# Mutating a nanobody against a Bacillales group-specific protein

The target, a group-specific protein from Bacillales: MKFYIGSSFSNISQVRELAAFLKEQGFRQTYDWTSNSRAEDAEELRSIGEAEFAAVKEADFVVILLPAGKGSHIELGFALGFGKRVYLYAGEDLTDNPAEASTFYFLPQVIHLIGTFEELKKELIKRECRKESR

The starting binder, a 113-residue nanobody (VHH): QVQLQESGGGLVQAGGSLRLSCAASGNISSINSMGWYRQAPGKEREFVAAINRYGVTLYADSVKGRFTISRDNAKNTVYLQMNSLKPEDTAVYYCASDQGYYWGQGTQVTVSS

Folding the sequences together gives this model.
């Protein structure tokens, strides 16, 4: 099983921790954007964008760790359009601050994982390791 | 663990209507959405409709305008109202949660001409 993680620059440590955890469980990361250098021109931005688009398309599931940046909201759209399993993680209920929520969070295709980061990791493995039953 | 129990299947004439029910029990606080899939003999299971905890719905193109999904939060039950039924709608209908993480046993729907 292959995964992609979207988030924001402020959440790099959580992204790396989740990626390491999933790799230990035998999952493959399609692209690690946290290892990118700062893009300095349009060609570098285009190259990164192509890699991220391809990585979301290749993934079996996508995890968005809130709070997320604009790039990851675009990736949420890609994942929905591709029909991927989409997990949206937050530490609190998404309706607690509706002014900061995207309308796309509430589509039925989006699976909300609300709680601690350790609860996210446990629930994610439970769901993705169990998918073959029946 | 979550258990899903379907009911309301049966035999109906083309152009007729049926209403399916799916009651959820167990650790249901973890469910984000509930919905319906169907499988005709020799075919792959296909998506029909879903509704999430906020009441947002999604339909397969083949059933839009004919089927309506709804829910009763007090009973932890979702309903599928199926109108203008066609022989092509003949299938086993499965209740599912979270895009197929949990499945019901299935209920047969047969549409005769």
């Amino acid at each position: 099983m292959k995964f992609y993680i979207g988030s924001s620059f402020s959440n790099i440590s959580q992204v790396r921790e989740l990626a390491a955890f999933l790799k230990e469980q035998g999952f493959r990361q399609t692209y690690d954007w946290t290892s990118n250098s700062r893009a300095e021109d349009a060609e570098e931005l285009r190259s990164i964008g192509e890699a991220e688009f391809a990585a979301v398309k290749e993934a079996d599931f996508v995890v968005i760790l809130l709070p997320a940046g604009k790039g990851s909201h675009i990736e949420l759209g890609f994942a929905l359009g591709f029909g991927k399993r989409v997990y949206l993680y937050a530490g609190e209920d998404l309706t607690d601050n509706p002014a900061e929520a995207s309308t796309f969070y509430f589509l039925p295709q989006v699976i909300h994982l609300i709680g601690t980061f350790e609860e996210l990791k446990k629930e994610l493995i439970k769901r993705e390791c169990r998918k073959e039953s029946r | 663990q979550v258990q899903l129990q379907e009911s309301g299947g049966g035999l109906v004439q083309a152009g007729g209507s049926l209403r399916l029910s799916c009651a959820a029990s167990g650790n249901i606080s973890s469910i984000n959405s509930m919905g319906w899939y169907r499988q005709a003999p020799g075919k792959e299971r296909e998506f029909v409709a879903a509704i999430n905890r906020y009441g947002v719905t999604l339909y397969a193109d083949s059933v839009k305008g004919r089927f309506t999904i709804s829910r009763d939060n007090a009973k932890n039950t979702v309903y599928l109202q199926m109108n203008s039924l066609k022989p092509e709608d003949t299938a086993v209908y499965y209740c599912a949660s979270d895009q197929g993480y949990y499945w019901g046993q299935g209920t047969q729907v047969t549409v005769s001409s």

The target site considered here combined the nonpolar side chains of Phe106, Pro108 and Ile111 with polar Thr95, Gln109 and His112 and basic Arg85, Lys126, Arg127 and Arg130. Numbering is sequential along each chain and follows no antibody scheme.

All structures and binding effects were computed, not measured, and may be mistaken. Each mutant was built on the running best and compared with it. At first this was the starting nanobody, which could not be placed on the target with confidence.

## Y54V/L58Y

This pair of CDR2 mutations was expected to reduce affinity. It removed an aromatic ring at binder position 54 and added one at 58. Neither design had a reliable pose, so contacts could not explain the loss.

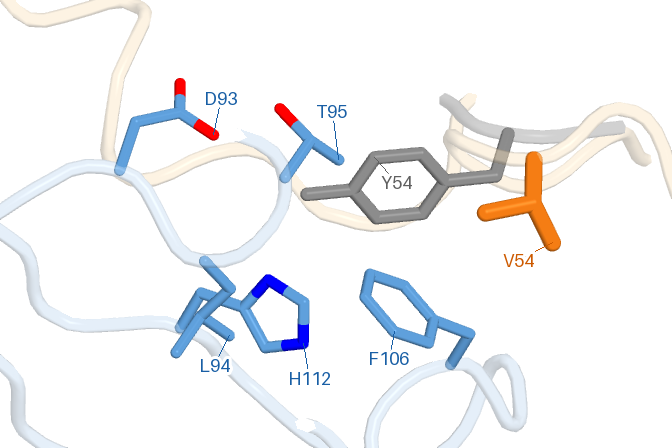
Y54V near target Thr95, Phe106 and His112, with the old side chain gray, the new one orange and target residues blue. Here and below, any dashes link polar atoms that lie close in one sampled model; some don't hold up in repeat predictions, and the text doesn't count them.

## N32S/Y101E

Predicted affinity stayed about the same, and the mutations were not kept. Serine shortened a polar CDR1 side chain and glutamate put a negative charge in CDR3, but the placement remained uncertain.

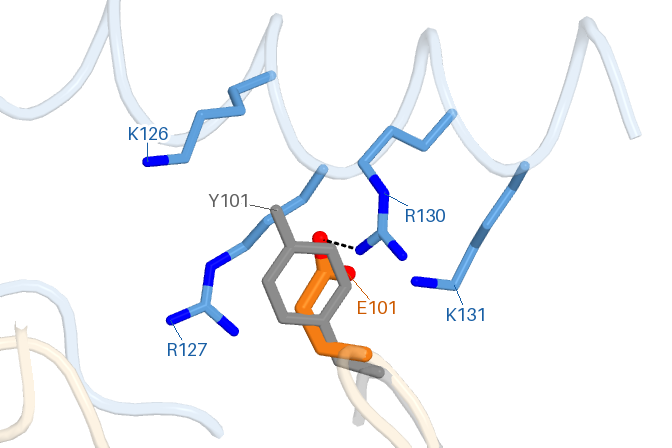
Y101E with target Lys126, Arg127, Arg130 and Lys131.

## N52S/Y101V

A reduction in affinity was expected here. Both side chains shrank, one in CDR2 and one in CDR3, and no dependable contacts emerged.

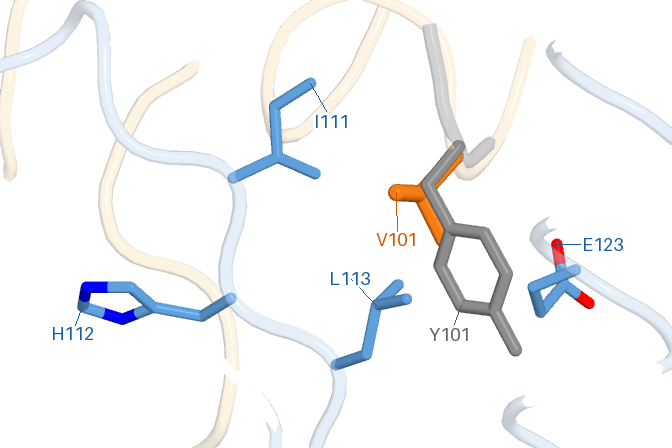
Y101V near target Ile111 and His112, with the old binder overlaid on the new pose.

## Y54L/L58I/D98N

Together, these mutations were expected to reduce affinity. CDR2 lost a ring and changed its branching at position 58, while CDR3 lost a negative charge. The pose stayed unresolved.

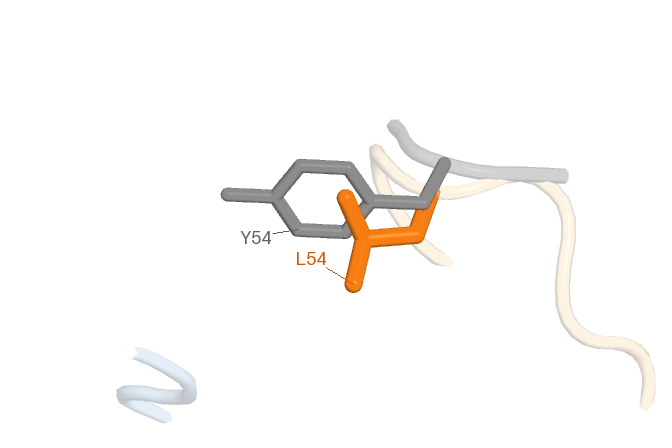
Y54L, with the old binder overlaid on the new pose and no target residue close enough to draw.

## S33R/T57V/Y101V

This mutant was predicted to bind more weakly. It gained a long, positive side chain in CDR1 and a valine in each of the other loops, without settling on the target.

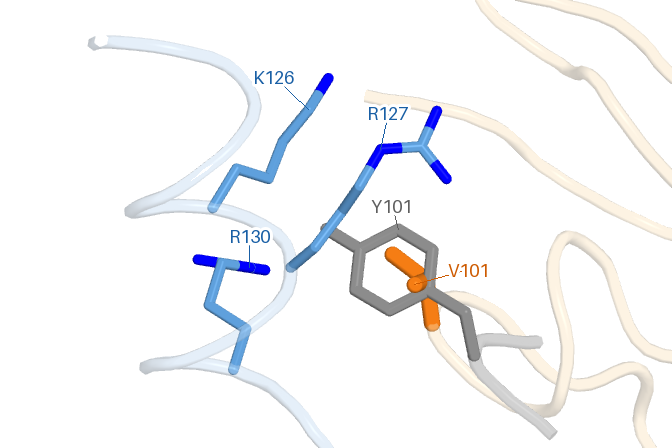
Y101V with target Lys126, Arg127 and Arg130.

## S30D/L58V

The expected effect was reduced affinity. CDR1 acquired an acid and CDR2 a shorter nonpolar side chain, but there was no trustworthy interface in which to interpret either.

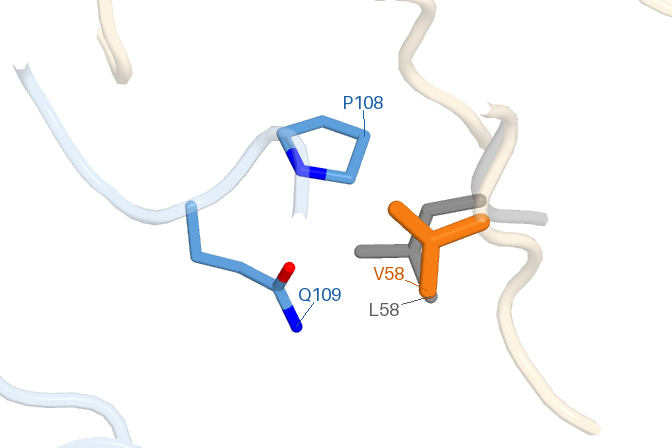
L58V beside target Pro108 and Gln109.

## N52V/Y101W

Affinity was expected to fall with this pair. Valine removed a hydrogen-bonding amide and tryptophan enlarged a CDR3 ring. The extra nonpolar surface found no reliable partner.

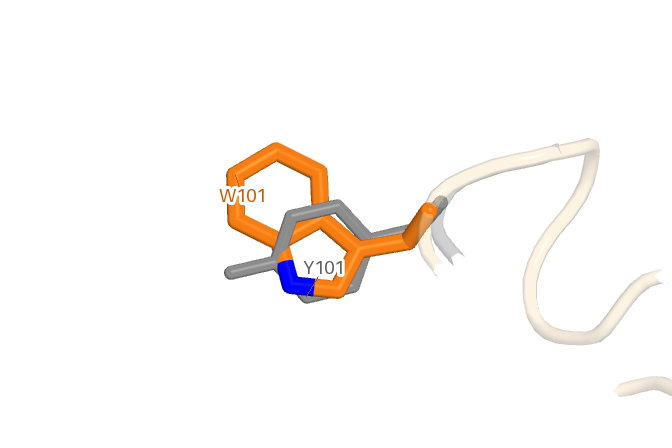
Y101W, with the old binder overlaid on the new pose and no target residue within drawing range.

## S33Y/V56I/Y102F

These three mutations were expected to reduce affinity. They added bulk to CDR1 and CDR2 and removed a hydroxyl from CDR3, leaving the binder's orientation in doubt.

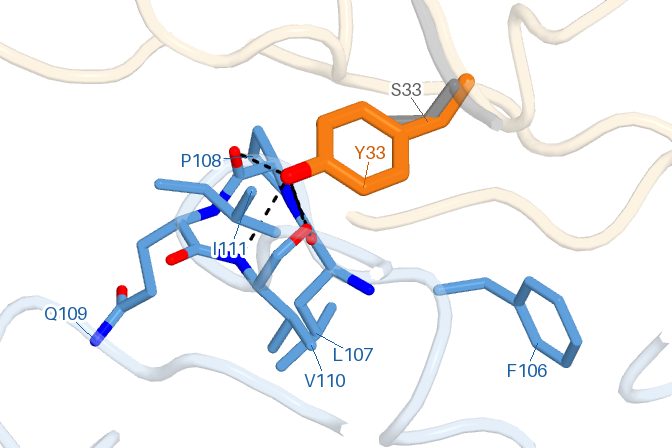
S33Y near target Phe106 through Ile111, with the old binder overlaid on the new pose.

## N52Y/Y54E

Weaker binding was predicted for this mutant. In effect, the CDR2 tyrosine moved two places and an acid took its former position. No firm pose was available to show why this hurt.

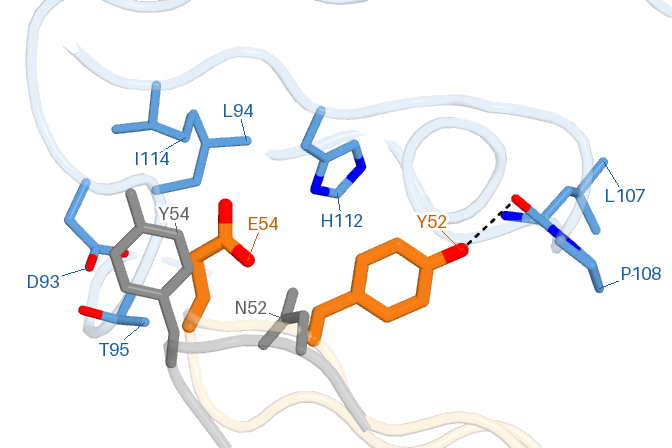
N52Y/Y54E near target Thr95, Pro108 and His112, with the old binder overlaid on the new pose.

## S33R/Y101H

This combination was expected to reduce affinity. Binder Arg33, now paired with a smaller, polar ring in CDR3, again came without a convincing placement.

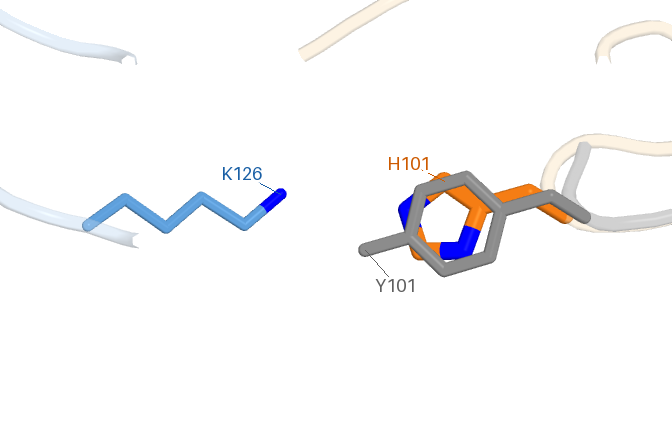
Y101H near target Lys126, with the old binder overlaid on the new pose.

## N52L/Y101Q

The prediction was for reduced affinity. CDR2 exchanged an amide for a hydrocarbon and CDR3 a ring for an amide, with contacts still undefined. The starting nanobody remained the running best.

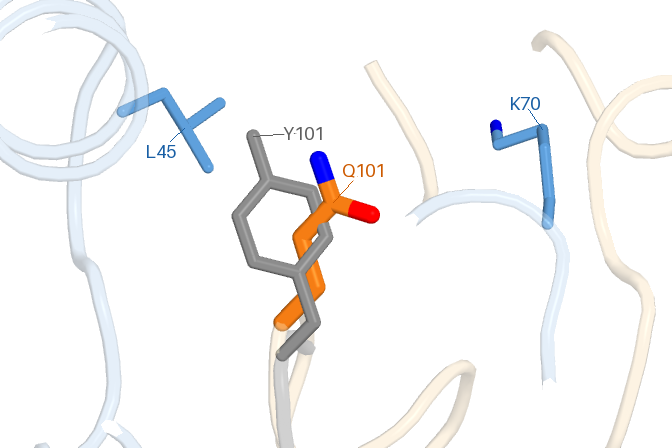
Y101Q near target Leu45 and Lys70, with the old binder overlaid on the new pose.

## Q99F/Y101V

These CDR3 mutations were expected to enhance affinity greatly, and the mutant became the running best. A confident pose appeared where there had been none. Binder Phe99 lay against target Arg85, Pro108 and Gln109 and made a backbone hydrogen bond to Arg85. Binder Val101 touched target Arg85 and Arg127.

A phenyl ring offers a broad face to proline and to the long side chains of arginine and glutamine, so Phe99 plausibly anchored the loop. Y101V had already appeared in two losing mutants, which suggested that it was no general remedy. Neither mutation was tested alone, however, so the credit belonged to the pair.

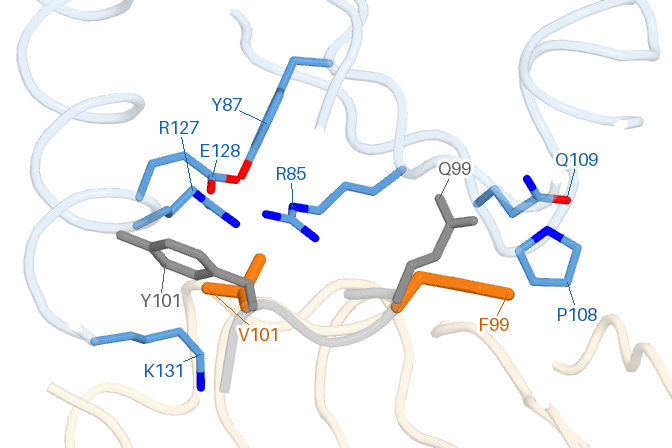
Q99F/Y101V among target Arg85, Pro108, Gln109 and Arg127, with the old binder overlaid on the new pose.

## T57S/G100Y

A large reduction in affinity was expected, and both mutations were discarded. Binder Thr57 had only grazed target Pro108, and binder Gly100 had brushed target Arg85 and Lys131. After the change, the pose became uncertain again.

Glycine needs little room and permits backbone angles that other residues resist. A tyrosine between binder Phe99 and Val101 may have crowded or reshaped the loop, although T57S could also have contributed.

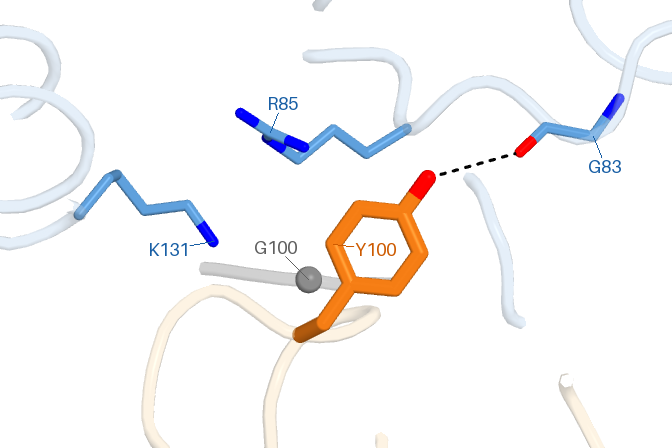
G100Y with target Gly83, Arg85 and Lys131.

## I28T/S30M/N32M

This CDR1 mutant was expected to enhance affinity, and all three mutations were carried forward. Binder Met30 kept the backbone hydrogen bond that serine had made to target Arg127 and added packing against Lys126 and Arg127. Flexible, nonpolar methionine suits the hydrocarbon stems of such basic residues.

Binder Asn32 had touched target Ile111 and hydrogen-bonded to the backbone of Pro108 and Val110. Its replacement gave up those bonds but rested on both Ile111 and His112. Binder position 28 made no lasting contact in either form. Broader packing may have outweighed the lost bonds.

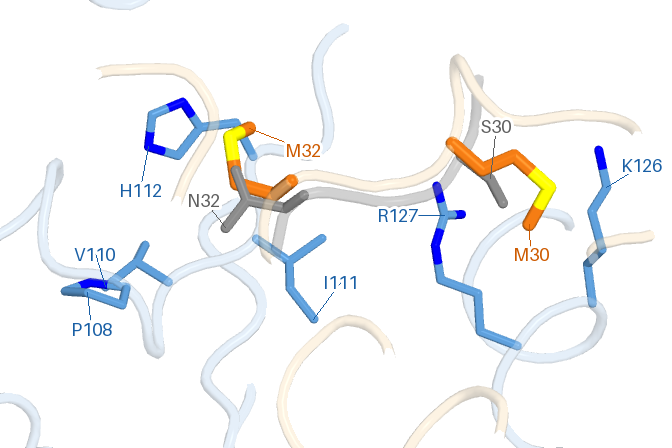
S30M/N32M with target Pro108, Val110, Ile111, His112, Lys126 and Arg127.

## M32Q/Y54F

Enhanced affinity was expected from this pair, making the mutant the new running best. Binder Gln32 preserved methionine's packing on target Ile111 and His112 and added a hydrogen bond to the His112 backbone. Glutamine has a similar reach, but its amide tip can pair with a strand's exposed backbone.

Binder Phe54 kept tyrosine's contacts with target Phe106 and His112 and also met Thr95. Next to it, the unchanged binder Arg53 gained a hydrogen bond to target His112. Losing the hydroxyl may have let CDR2 settle better, but the two mutations' effects were not separated.

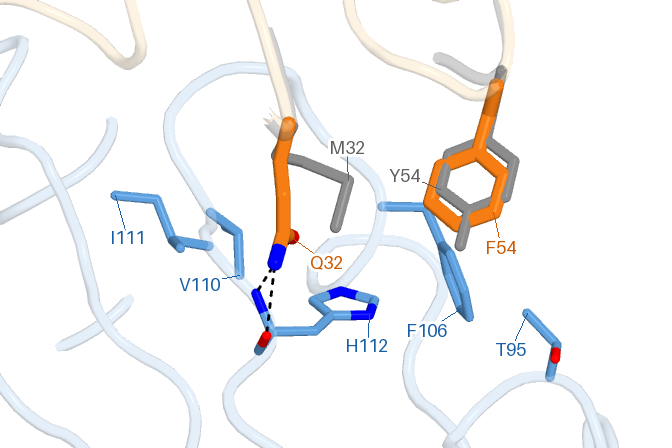
M32Q/Y54F with target Thr95, Phe106, Ile111 and His112.

## S33E/F99L

This mutant was expected to reduce affinity sharply and was set aside. Binder Ser33 had hydrogen-bonded to the backbone of target Pro108, whereas glutamate merely pressed against that residue. Binder Leu99 retained the interactions with target Arg85 and Gln109 but lost Pro108.

A charged glutamate cannot donate a hydrogen bond to proline's carbonyl, and leucine lacks a flat face, so both mutations probably loosened the fit around target Pro108. A new salt bridge between binder Asp98 and target Arg127 did not compensate.

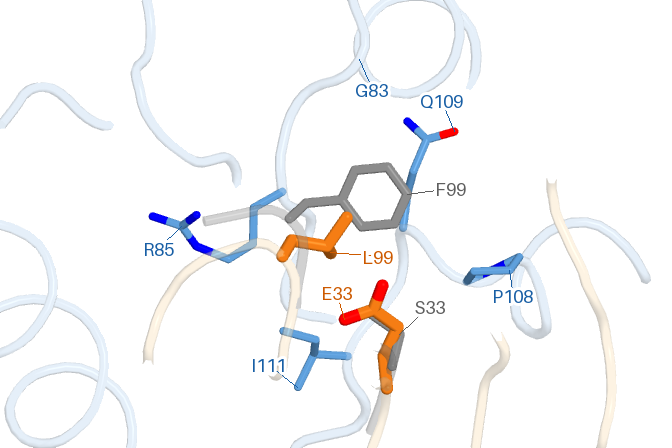
S33E/F99L with target Arg85, Pro108, Gln109 and Ile111.

## Q32S/F54Y/F99M

Greatly reduced affinity was expected, so the running best stood. Binder Ser32 kept its packing and hydrogen bond with target His112 but no longer reached Ile111. Binder Tyr54 touched the same residues as phenylalanine, although neighboring Arg53 lost its bond to target His112. Binder Met99 held on to target Pro108 and Gln109 but lost both the packing and the hydrogen bond with Arg85.

Binder Leu58 gained contact with target Pro108 and Gln109, apparently too little to offset losses across all three loops. No single mutation could be blamed.

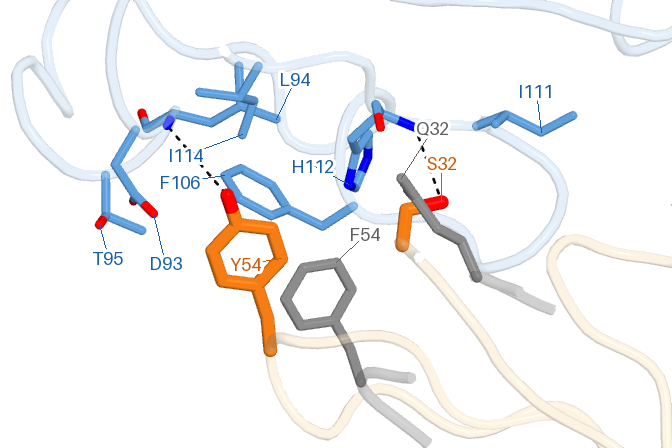
Q32S/F54Y with target Thr95, Phe106, Ile111 and His112.

## The overall best: I28T/S30M/N32Q/Y54F/Q99F/Y101V

Together, these six mutations were expected to enhance affinity greatly over the starting nanobody, and the interface was modelled with confidence.

Final sequence: QVQLQESGGGLVQAGGSLRLSCAASGNTSMIQSMGWYRQAPGKEREFVAAINRFGVTLYADSVKGRFTISRDNAKNTVYLQMNSLKPEDTAVYYCASDFGVYWGQGTQVTVSS

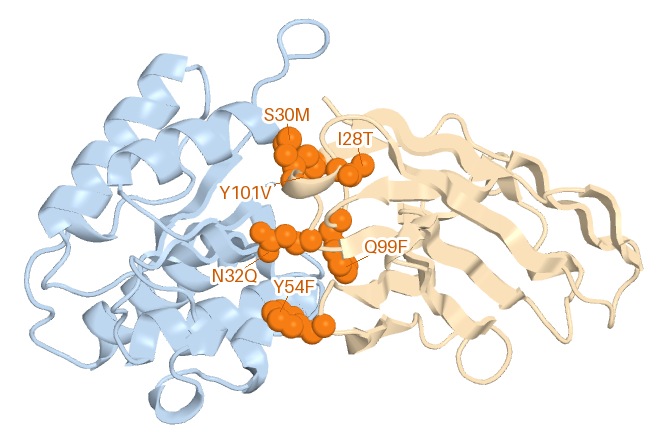
The final complex, with the target pale blue, the binder pale orange and side chains that differ from the start as orange spheres.

## What the target wanted from a binder

In CDR3, the predictions favored an aromatic Phe99 spanning target Arg85, Pro108 and Gln109, followed by a small Gly100 and a compact Val101 against target Arg127. Binder Asp98 and Tyr102 flanked these, touching target Ile111 and Arg130 respectively.

In CDR1, they favored a long, nonpolar Met30 against target Lys126 and Arg127. Binder position 32 fared best with glutamine, which both packed on target Ile111 and bonded to the His112 backbone. Binder Ser33 supplied a small hydrogen-bond donor for target Pro108.

In CDR2, the favored design set the nonpolar ring of Phe54 against target Thr95, Phe106 and His112. Binder Asn52 bonded to the backbone of target Phe106, binder Arg53 bonded to target His112, and binder Asn52 and Val56 both covered target Pro108.

The predictions disfavored combinations that put bulk at binder position 100, an acid at 33, or leucine or methionine in place of the ring at 99. Because every mutant carried several mutations, these preferences remained inferences. Overall, the predictions favored close packing around target Pro108 and Ile111, supported by hydrogen bonds to the nearby backbone.